# Mutating a nanobody against ribosomal protein bS16

The target is small ribosomal subunit protein bS16.

Target sequence: MIKLRLKRFGKKQEASFRLVAMEASVRREGRPLEVLGFYNPRNKETRLETEAIRRRLEQGAQPTETVRHLLQRGGLLPKPERPLKTPQPSQA

Starting nanobody, numbered sequentially along the chain: QVQLQESGGGLVQPGGSLRLSCSASGSDSFIILMGWYRQALGKQRELVANIFGTDVTNYIDSVKGRFTISRDNAKNMVYLQMNSLKPEDTAVYFCNAIELDYYDPDIYYDYWGQGTQVTVSS

This is the structural model for those sequences.
């Protein structure tokens, strides 16, 4: 099973995030199959490989809840049929 | 924690223009997605536009070519330039931001502003 997830990369004070495809059996430190995008929080630089993301989703890749939420908000996934009521904030 | 404040709403005639602004206060280093939603009287809140980072944008079909979303890193601001306004654009417009947790990118926080009224009427 292939998952789409965010991973943190980079130096201790200059972390960035990558959207990756990886095997579900691989630990979070494991090597991804494909890098599908990145986000640099220092300068807000963002890249999404939209066609690669769509292809992975069509092939049955499963996004984590955070990735699913972002992709739904970004229009790469349809929203749930009825998002009920007031959205609850996601907290740690 | 992030706090969002909208401004720039008002009354405008059809065909007119408005520019909405949303300021983010607090730590915003990990805000990956910002957007504008609107809610017309008696209707559900709907997406209008959003922006990943500073340059990856998405719009609903009814506003494409008329509205432009942009983000200014230096001022922690997101803008919605609304041109060629129509009566059906009348709504309360809400700013939204999604922040990733510093330690665990599988955790996110979802923030909303209080809204600003846009009325398109002659």
């Amino acid at each position: 099973m292939i998952k789409l997830r965010l991973k943190r990369f980079g130096k201790k004070q200059e972390a960035s995030f990558r959207l990756v495809a990886m095997e579900a059996s691989v630990r979070r430190e494991g090597r991804p199959l494909e890098v599908l995008g990145f986000y640099n929080p220092r300068n807000k630089e963002t890249r999404l490989e939209t066609e690669a993301i769509r292809r992975r989703l069509e092939q049955g890749a499963q996004p984590t809840e955070t990735v699913r939420h972002l992709l739904q908000r970004g229009g790469l996934l349809p929203k749930p049929e009825r998002p009920l009521k007031t959205p609850q904030p996601s907290q740690a | 924690q992030v706090q969002l404040q909208e401004s720039g709403g008002g009354l405008v005639q059809p065909g007119g223009s408005l520019r909405l602004s949303c300021s983010a206060s607090g730590s915003d280093s990990f805000i990956i997605l910002m957007g504008w939603y609107r809610q017309a009287l008696g209707k559900q809140r709907e997406l209008v536009a959003n922006i990943f980072g500073t340059d990856v944008t998405n719009y609903i079909d009814s506003v494409k070519g008329r509205f432009t979303i942009s983000r200014d890193n230096a001022k922690n601001m997101v803008y919605l330039q609304m041109n060629s306004l129509k009566p059906e654009d009348t709504a309360v417009y809400f700013c939204n931001a999604i922040e990733l947790d510093y330690y665990d990118p599988d955790i996110y926080y979802d923030y909303w502003g209080q809204g600003t009224q846009v009325t398109v009427s002659s």

All structures and outcomes here come from computation, and none has been measured in the laboratory.

## CDR3 and the neighbouring loops

The first candidate carries Y108T in CDR3, where the binder's tyrosine rests against target Glu65, Thr66 and His69. The mutation is predicted to weaken binding. Threonine only grazes Thr66, and binder Ile98 loses His69, suggesting that this surface needs the ring's reach. The starting design remains the baseline.

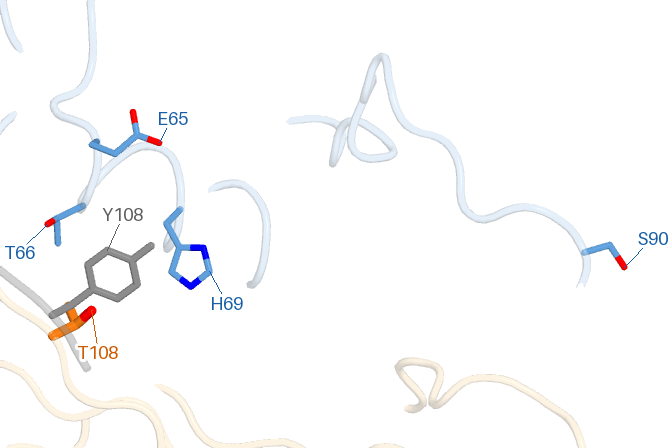
Y108T beside target Glu65, Thr66 and His69, with the old side chain gray, the new one orange and target residues blue. In every panel, a dashed line is a polar contact in that particular model; the text counts only contacts that most of the models share.

Next comes F30A+I107L+Y108W+D110Y. In CDR1, Phe30 touches target Phe17 and Pro41. In CDR3, Ile107 and Tyr108 lie by target Thr66, and Asp110 forms a salt bridge with target Arg73. The candidate severely underperforms in silico, yielding no reliable pose. Lost packing and charge pairing may both contribute, but no mutation can be singled out.

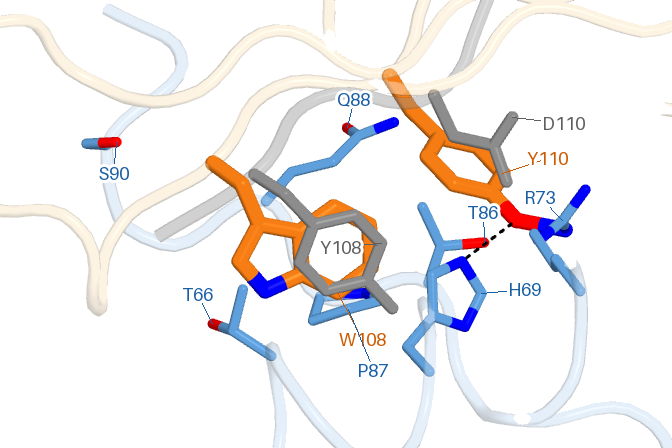
Y108W+D110Y near target Thr66, His69 and Arg73.

L33M+N50Y+I98Q+D106F spans all three loops. Binder Leu33 and Ile98 cover target Leu70, Asn50 hydrogen-bonds to the target's Arg73 backbone, and Asp106 pairs with target Arg5. This is expected to be a far weaker binder. It cannot be placed with confidence, so contacts offer no explanation.

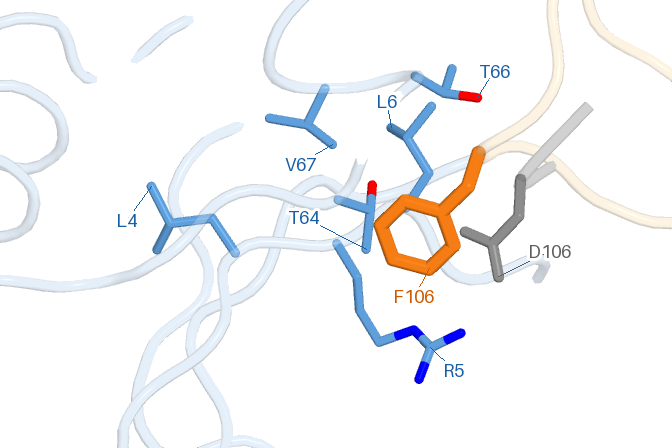
D106F, laid onto the baseline pose, near target Arg5, Leu6 and Thr66.

Y109N replaces a CDR3 tyrosine that has no stable contact with the target. Predicted binding is essentially unchanged, and the mutation is not kept. Asparagine finds no partner either, which probably explains the tolerance, although binder Asn58 gains a hydrogen bond to the target's Gly74 backbone.

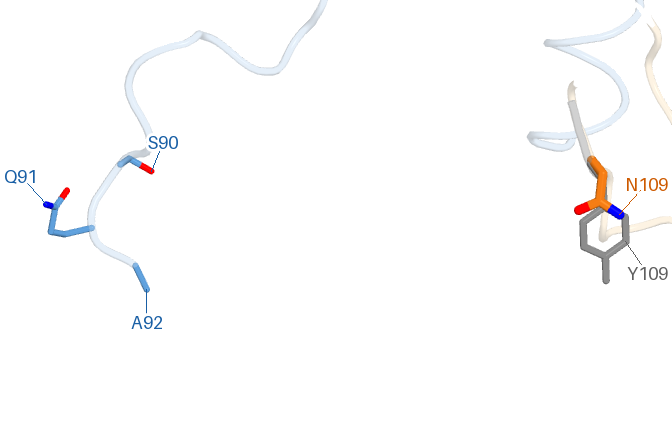
Y109N with target Ser90, Gln91 and Ala92.

## CDR1 and CDR2 along the target's strands

F30V shrinks the CDR1 side chain lying against target Phe17 and Pro41. The modelled interaction stays about as strong, and the baseline stands. Valine reaches both residues and also target Tyr39, while binder Ser29 loses its hydrogen bond to Tyr39. A small hydrophobic group seems sufficient here.

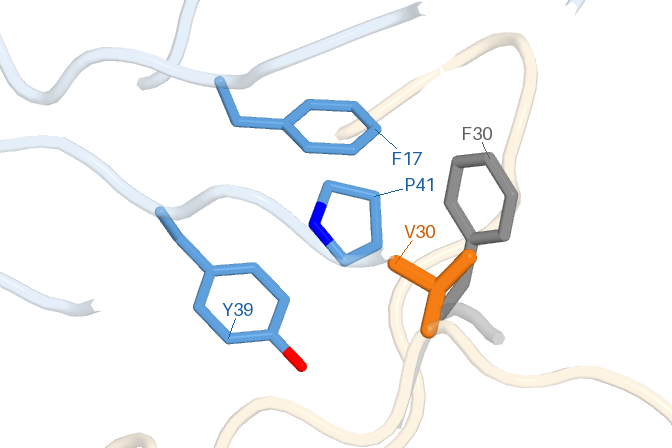
F30V beside target Phe17, Tyr39 and Pro41.

T54S removes a methyl group from a CDR2 residue that leans on target Lys44 and shares a backbone hydrogen bond with it. The modelled interface improves, and this candidate becomes the baseline. Ser54 bonds instead to the target's Thr46 backbone, through both its own backbone and its hydroxyl. Binder Phe52 gains target Leu71 and Leu76, while CDR1 gives up its hydrogen bonds to target Tyr39. Removing the branch plausibly lets the loop settle further along the strand.

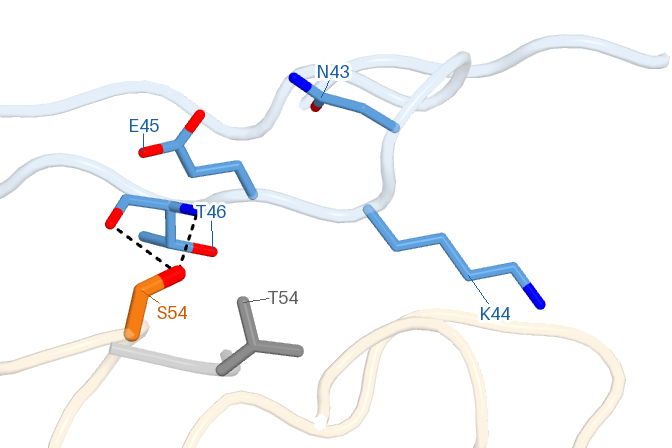
T54S beside target Lys44, Glu45 and Thr46.

S54R puts a long, charged side chain in place of the serine bonded to target Thr46. The modelled interaction gets weaker. Arg54 returns to target Lys44 and bonds to the neighbouring Asn43 backbone, while binder Phe52 loses target Leu71 and Leu76. The arrangement around Thr46 appears to depend on serine.

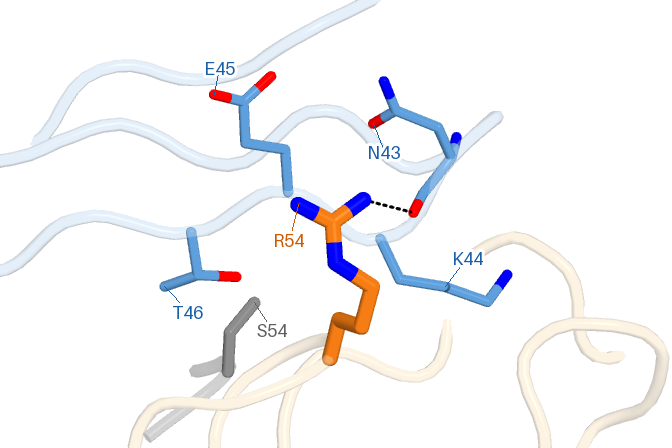
S54R beside target Asn43, Lys44 and Thr46.

## The edges of CDR3

In N50L+Y103D+Y108N+Y109Q, the binder residues replaced are Asn50, bonded to the target's Arg73 backbone, Tyr108, lying on target Thr66 and His69, and two tyrosines that brush target Arg8 and Ser90. The modelled interface deteriorates sharply. Leu50 touches Arg73 without the hydrogen bond, Asn108 bonds to Thr66 but misses His69, and binder Phe52 again loses target Leu71 and Leu76. Any of these losses could contribute.

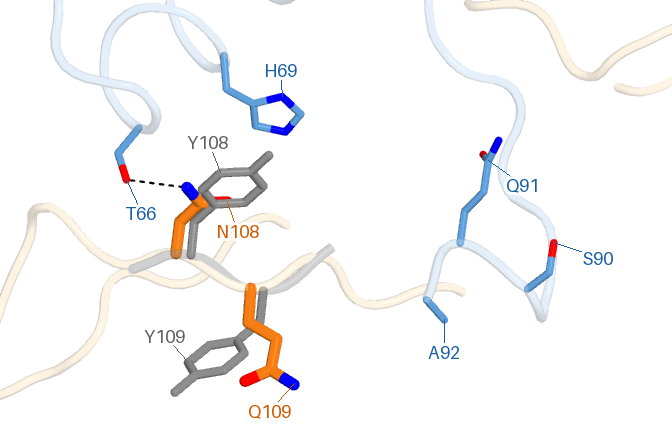
Y108N+Y109Q with target Thr66, His69 and Ser90.

Y103R changes only the CDR3 tyrosine that skims target Arg8. It performs much like the baseline in silico and is not carried forward. Arginine makes equally little contact, so the like charges probably stay too far apart to matter.

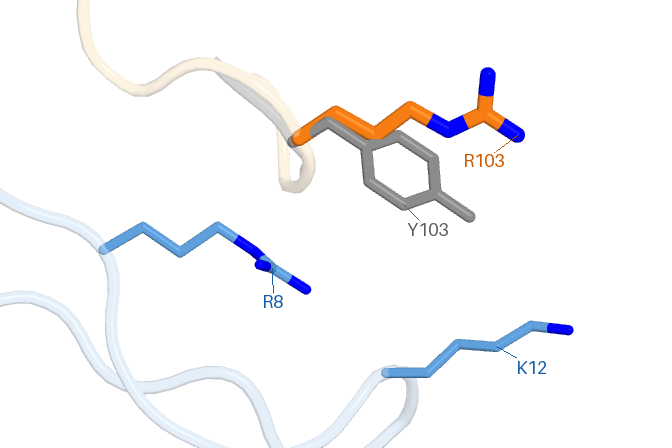
Y103R near target Arg8 and Lys12.

## CDR2 and the target's leucine patch

F52L alters the CDR2 residue seated among target Leu48, Leu70, Leu71, Gly74 and Leu76. It is predicted to strengthen binding and joins the baseline. Leucine keeps Leu48, Leu70 and Gly74, while binder Asn50 now presses against target Arg73 and binder Asn58 bonds to that arginine's backbone. A smaller hydrophobic residue may let its neighbours approach the helix more closely.

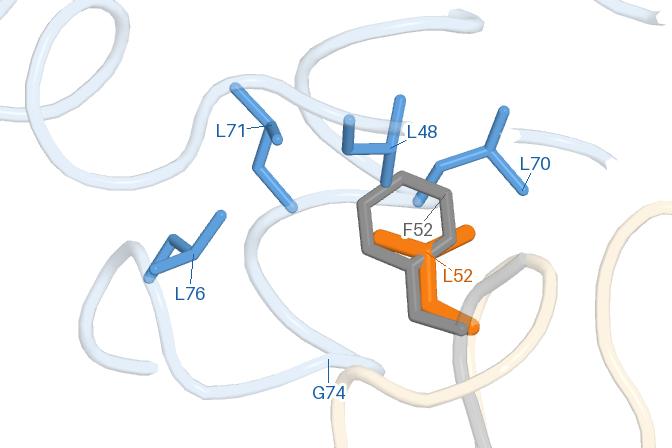
F52L among target Leu48, Leu70, Leu71, Gly74 and Leu76.

With S54W, an indole ring replaces the hydroxyl bonded to the target's Thr46 backbone. The candidate underperforms in silico. The pose shifts, with Trp54 touching target Leu6, Phe38, Tyr39, Arg47 and Leu48 and bonding to the Phe38 backbone. The Thr46 bonds vanish, and binder Leu52 leaves Leu48. Extensive new packing apparently fails to repay the displacement.

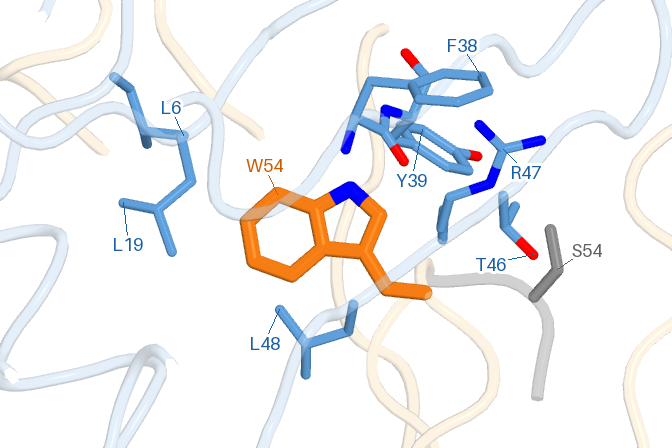
S54W, with the old binder laid onto the new pose, near target Phe38, Tyr39, Thr46 and Leu48.

## Contacts across the three loops

S54I+D101P+Y102W+D110G changes the same serine and three CDR3 residues. Binder Asp101 has no steady partner, Tyr102 contacts target Arg8, Lys12 and Ala15, and Asp110 only grazes target Arg73 and Ser90 in this baseline. The combination is predicted to weaken binding. Ile54 scarcely reaches target Thr46, and Trp102 touches Lys12 without tyrosine's hydrogen bond, although the Pro101 backbone bonds to Arg8. The loss at position 54 fits the earlier pattern, but its share is uncertain.

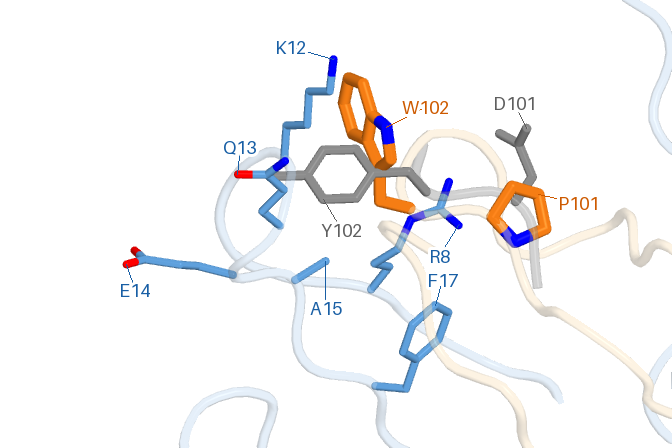
D101P+Y102W near target Arg8, Lys12 and Ala15.

F30V+D55N+T57I+D106Q revisits binder Phe30, now against target Phe17 and Tyr39. In CDR2, Asp55 has no stable contact and Thr57 brushes target Gly74, while CDR3's Asp106 pairs with target Arg5. The modelled interaction gets stronger, and all four mutations enter the baseline.

Val30 keeps the same partners, and Ile57 has none. Asn55 lies against target Arg47 and bonds to the Leu48 backbone beside it. Gln106 trades the salt bridge for packing and hydrogen bonds with target Leu6 and Thr64. Amides can donate hydrogen bonds that charged aspartates cannot, a plausible source of the gain, though neither mutation is tested alone.

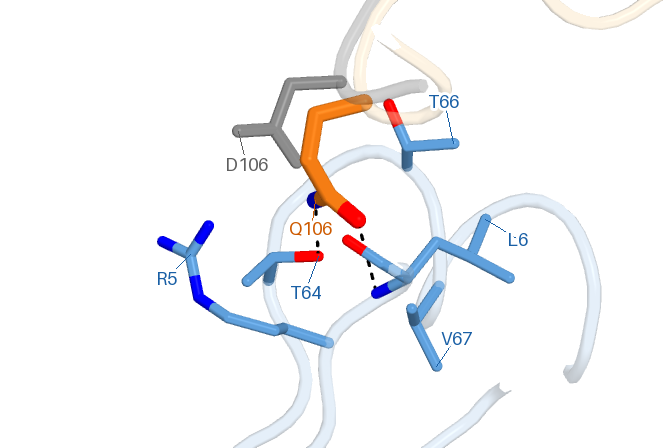
D106Q among target Arg5, Leu6, Thr64 and Thr66.

I32Y+N50R+N55T+Y108K follows. Binder Ile32 touches target Thr46 and Leu70, the two asparagines bond to the target backbone at Arg73 and Leu48, and Tyr108 covers target Thr66 and His69. The result is expected to be a much weaker binder. No dependable pose emerges, so crowding, or repulsion near Arg73, remains conjecture.

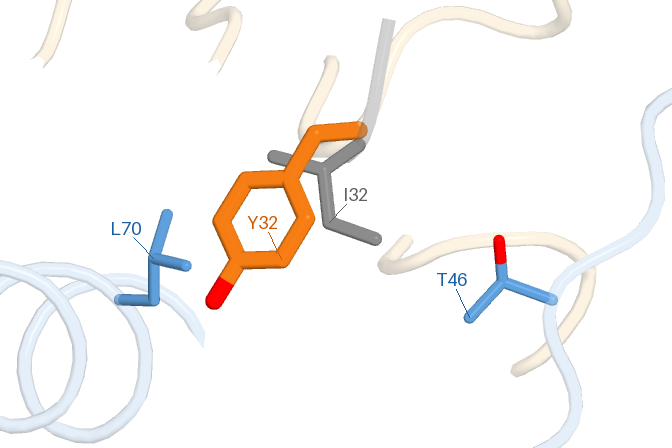
I32Y, laid onto the baseline pose, beside target Thr46 and Leu70.

L52Y introduces a phenol ring where the CDR2 leucine now meets target Leu48, Leu70, Leu71 and Gly74. The modelled interface deteriorates greatly. Tyrosine bonds to the Leu70 backbone, but binder Ser54 loses its backbone pairing with target Thr46, and binder Tyr37 loses its bond to target Arg73. Since leucine also outperforms phenylalanine in silico, the patch seems to suit a compact nonpolar group.

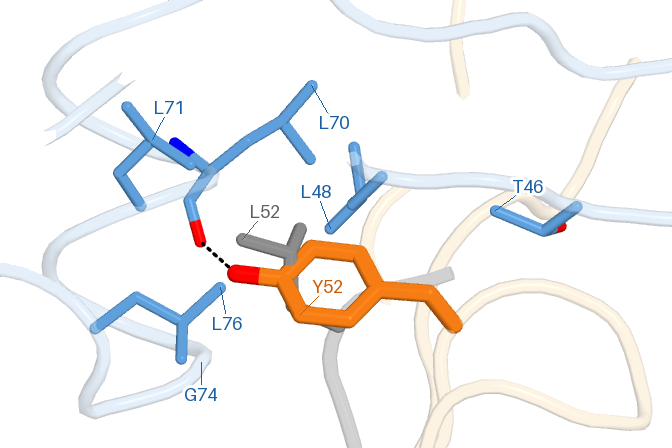
L52Y among target Thr46, Leu48, Leu70, Gly74 and Leu76.

V30I adds one carbon to the CDR1 valine touching target Phe17 and Tyr39. Predicted binding holds steady, and valine stays. Isoleucine has the same partners, again suggesting latitude in size here.

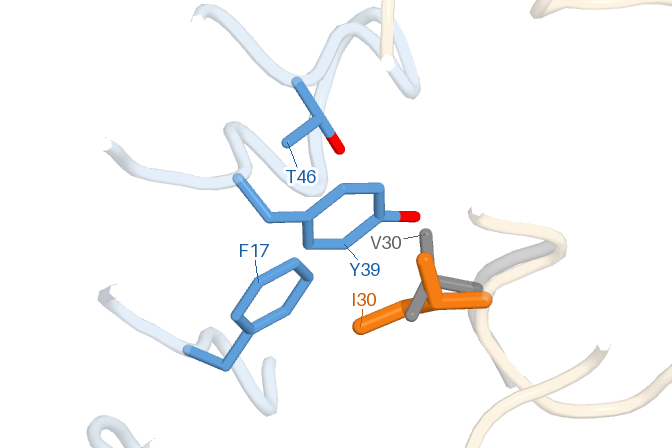
V30I beside target Phe17, Tyr39 and Thr46.

## The whole interface

The best design carries F30V+F52L+T54S+D55N+T57I+D106Q. Its interface is predicted with confidence, and it far outperforms the starting nanobody in silico.

Final sequence: QVQLQESGGGLVQPGGSLRLSCSASGSDSVIILMGWYRQALGKQRELVANILGSNVINYIDSVKGRFTISRDNAKNMVYLQMNSLKPEDTAVYFCNAIELDYYDPQIYYDYWGQGTQVTVSS

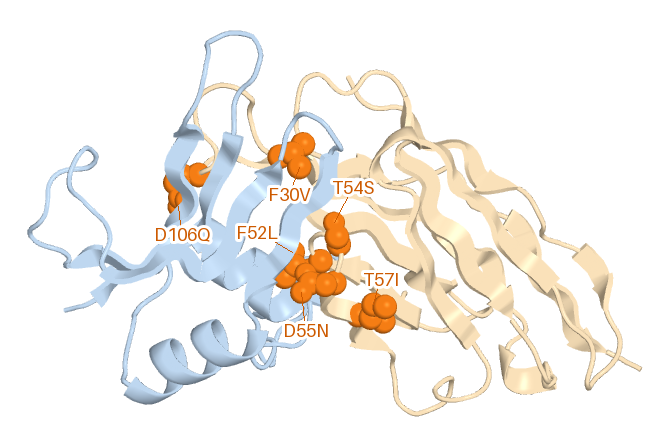
The final complex, with the target pale blue, the binder pale orange and the mutated side chains as orange spheres.

The predictions favor a CDR2 that fits closely against the target, with leucine at binder position 52 on the target's Leu48 and Leu70 patch, and a small serine at 54 bonded to the target's Thr46 backbone. Amides at binder positions 55 and 106 also appear useful, though their evidence is shared. Along the target helix, the models retain binder Tyr108 over Thr66 and His69, binder Ile32 and Ile98 on Leu70, and polar partners for Arg73 from binder Tyr37, Asn50, Asn96 and Asp110.

Binder position 30 accepts several hydrophobic side chains, and the single mutations at 103 and 109 make little difference. The predictions disfavor bulky residues at 54, aromatic rings at 52 (especially tyrosine), a short replacement for Tyr108, and combinations that strip away several established contacts without supplying new ones.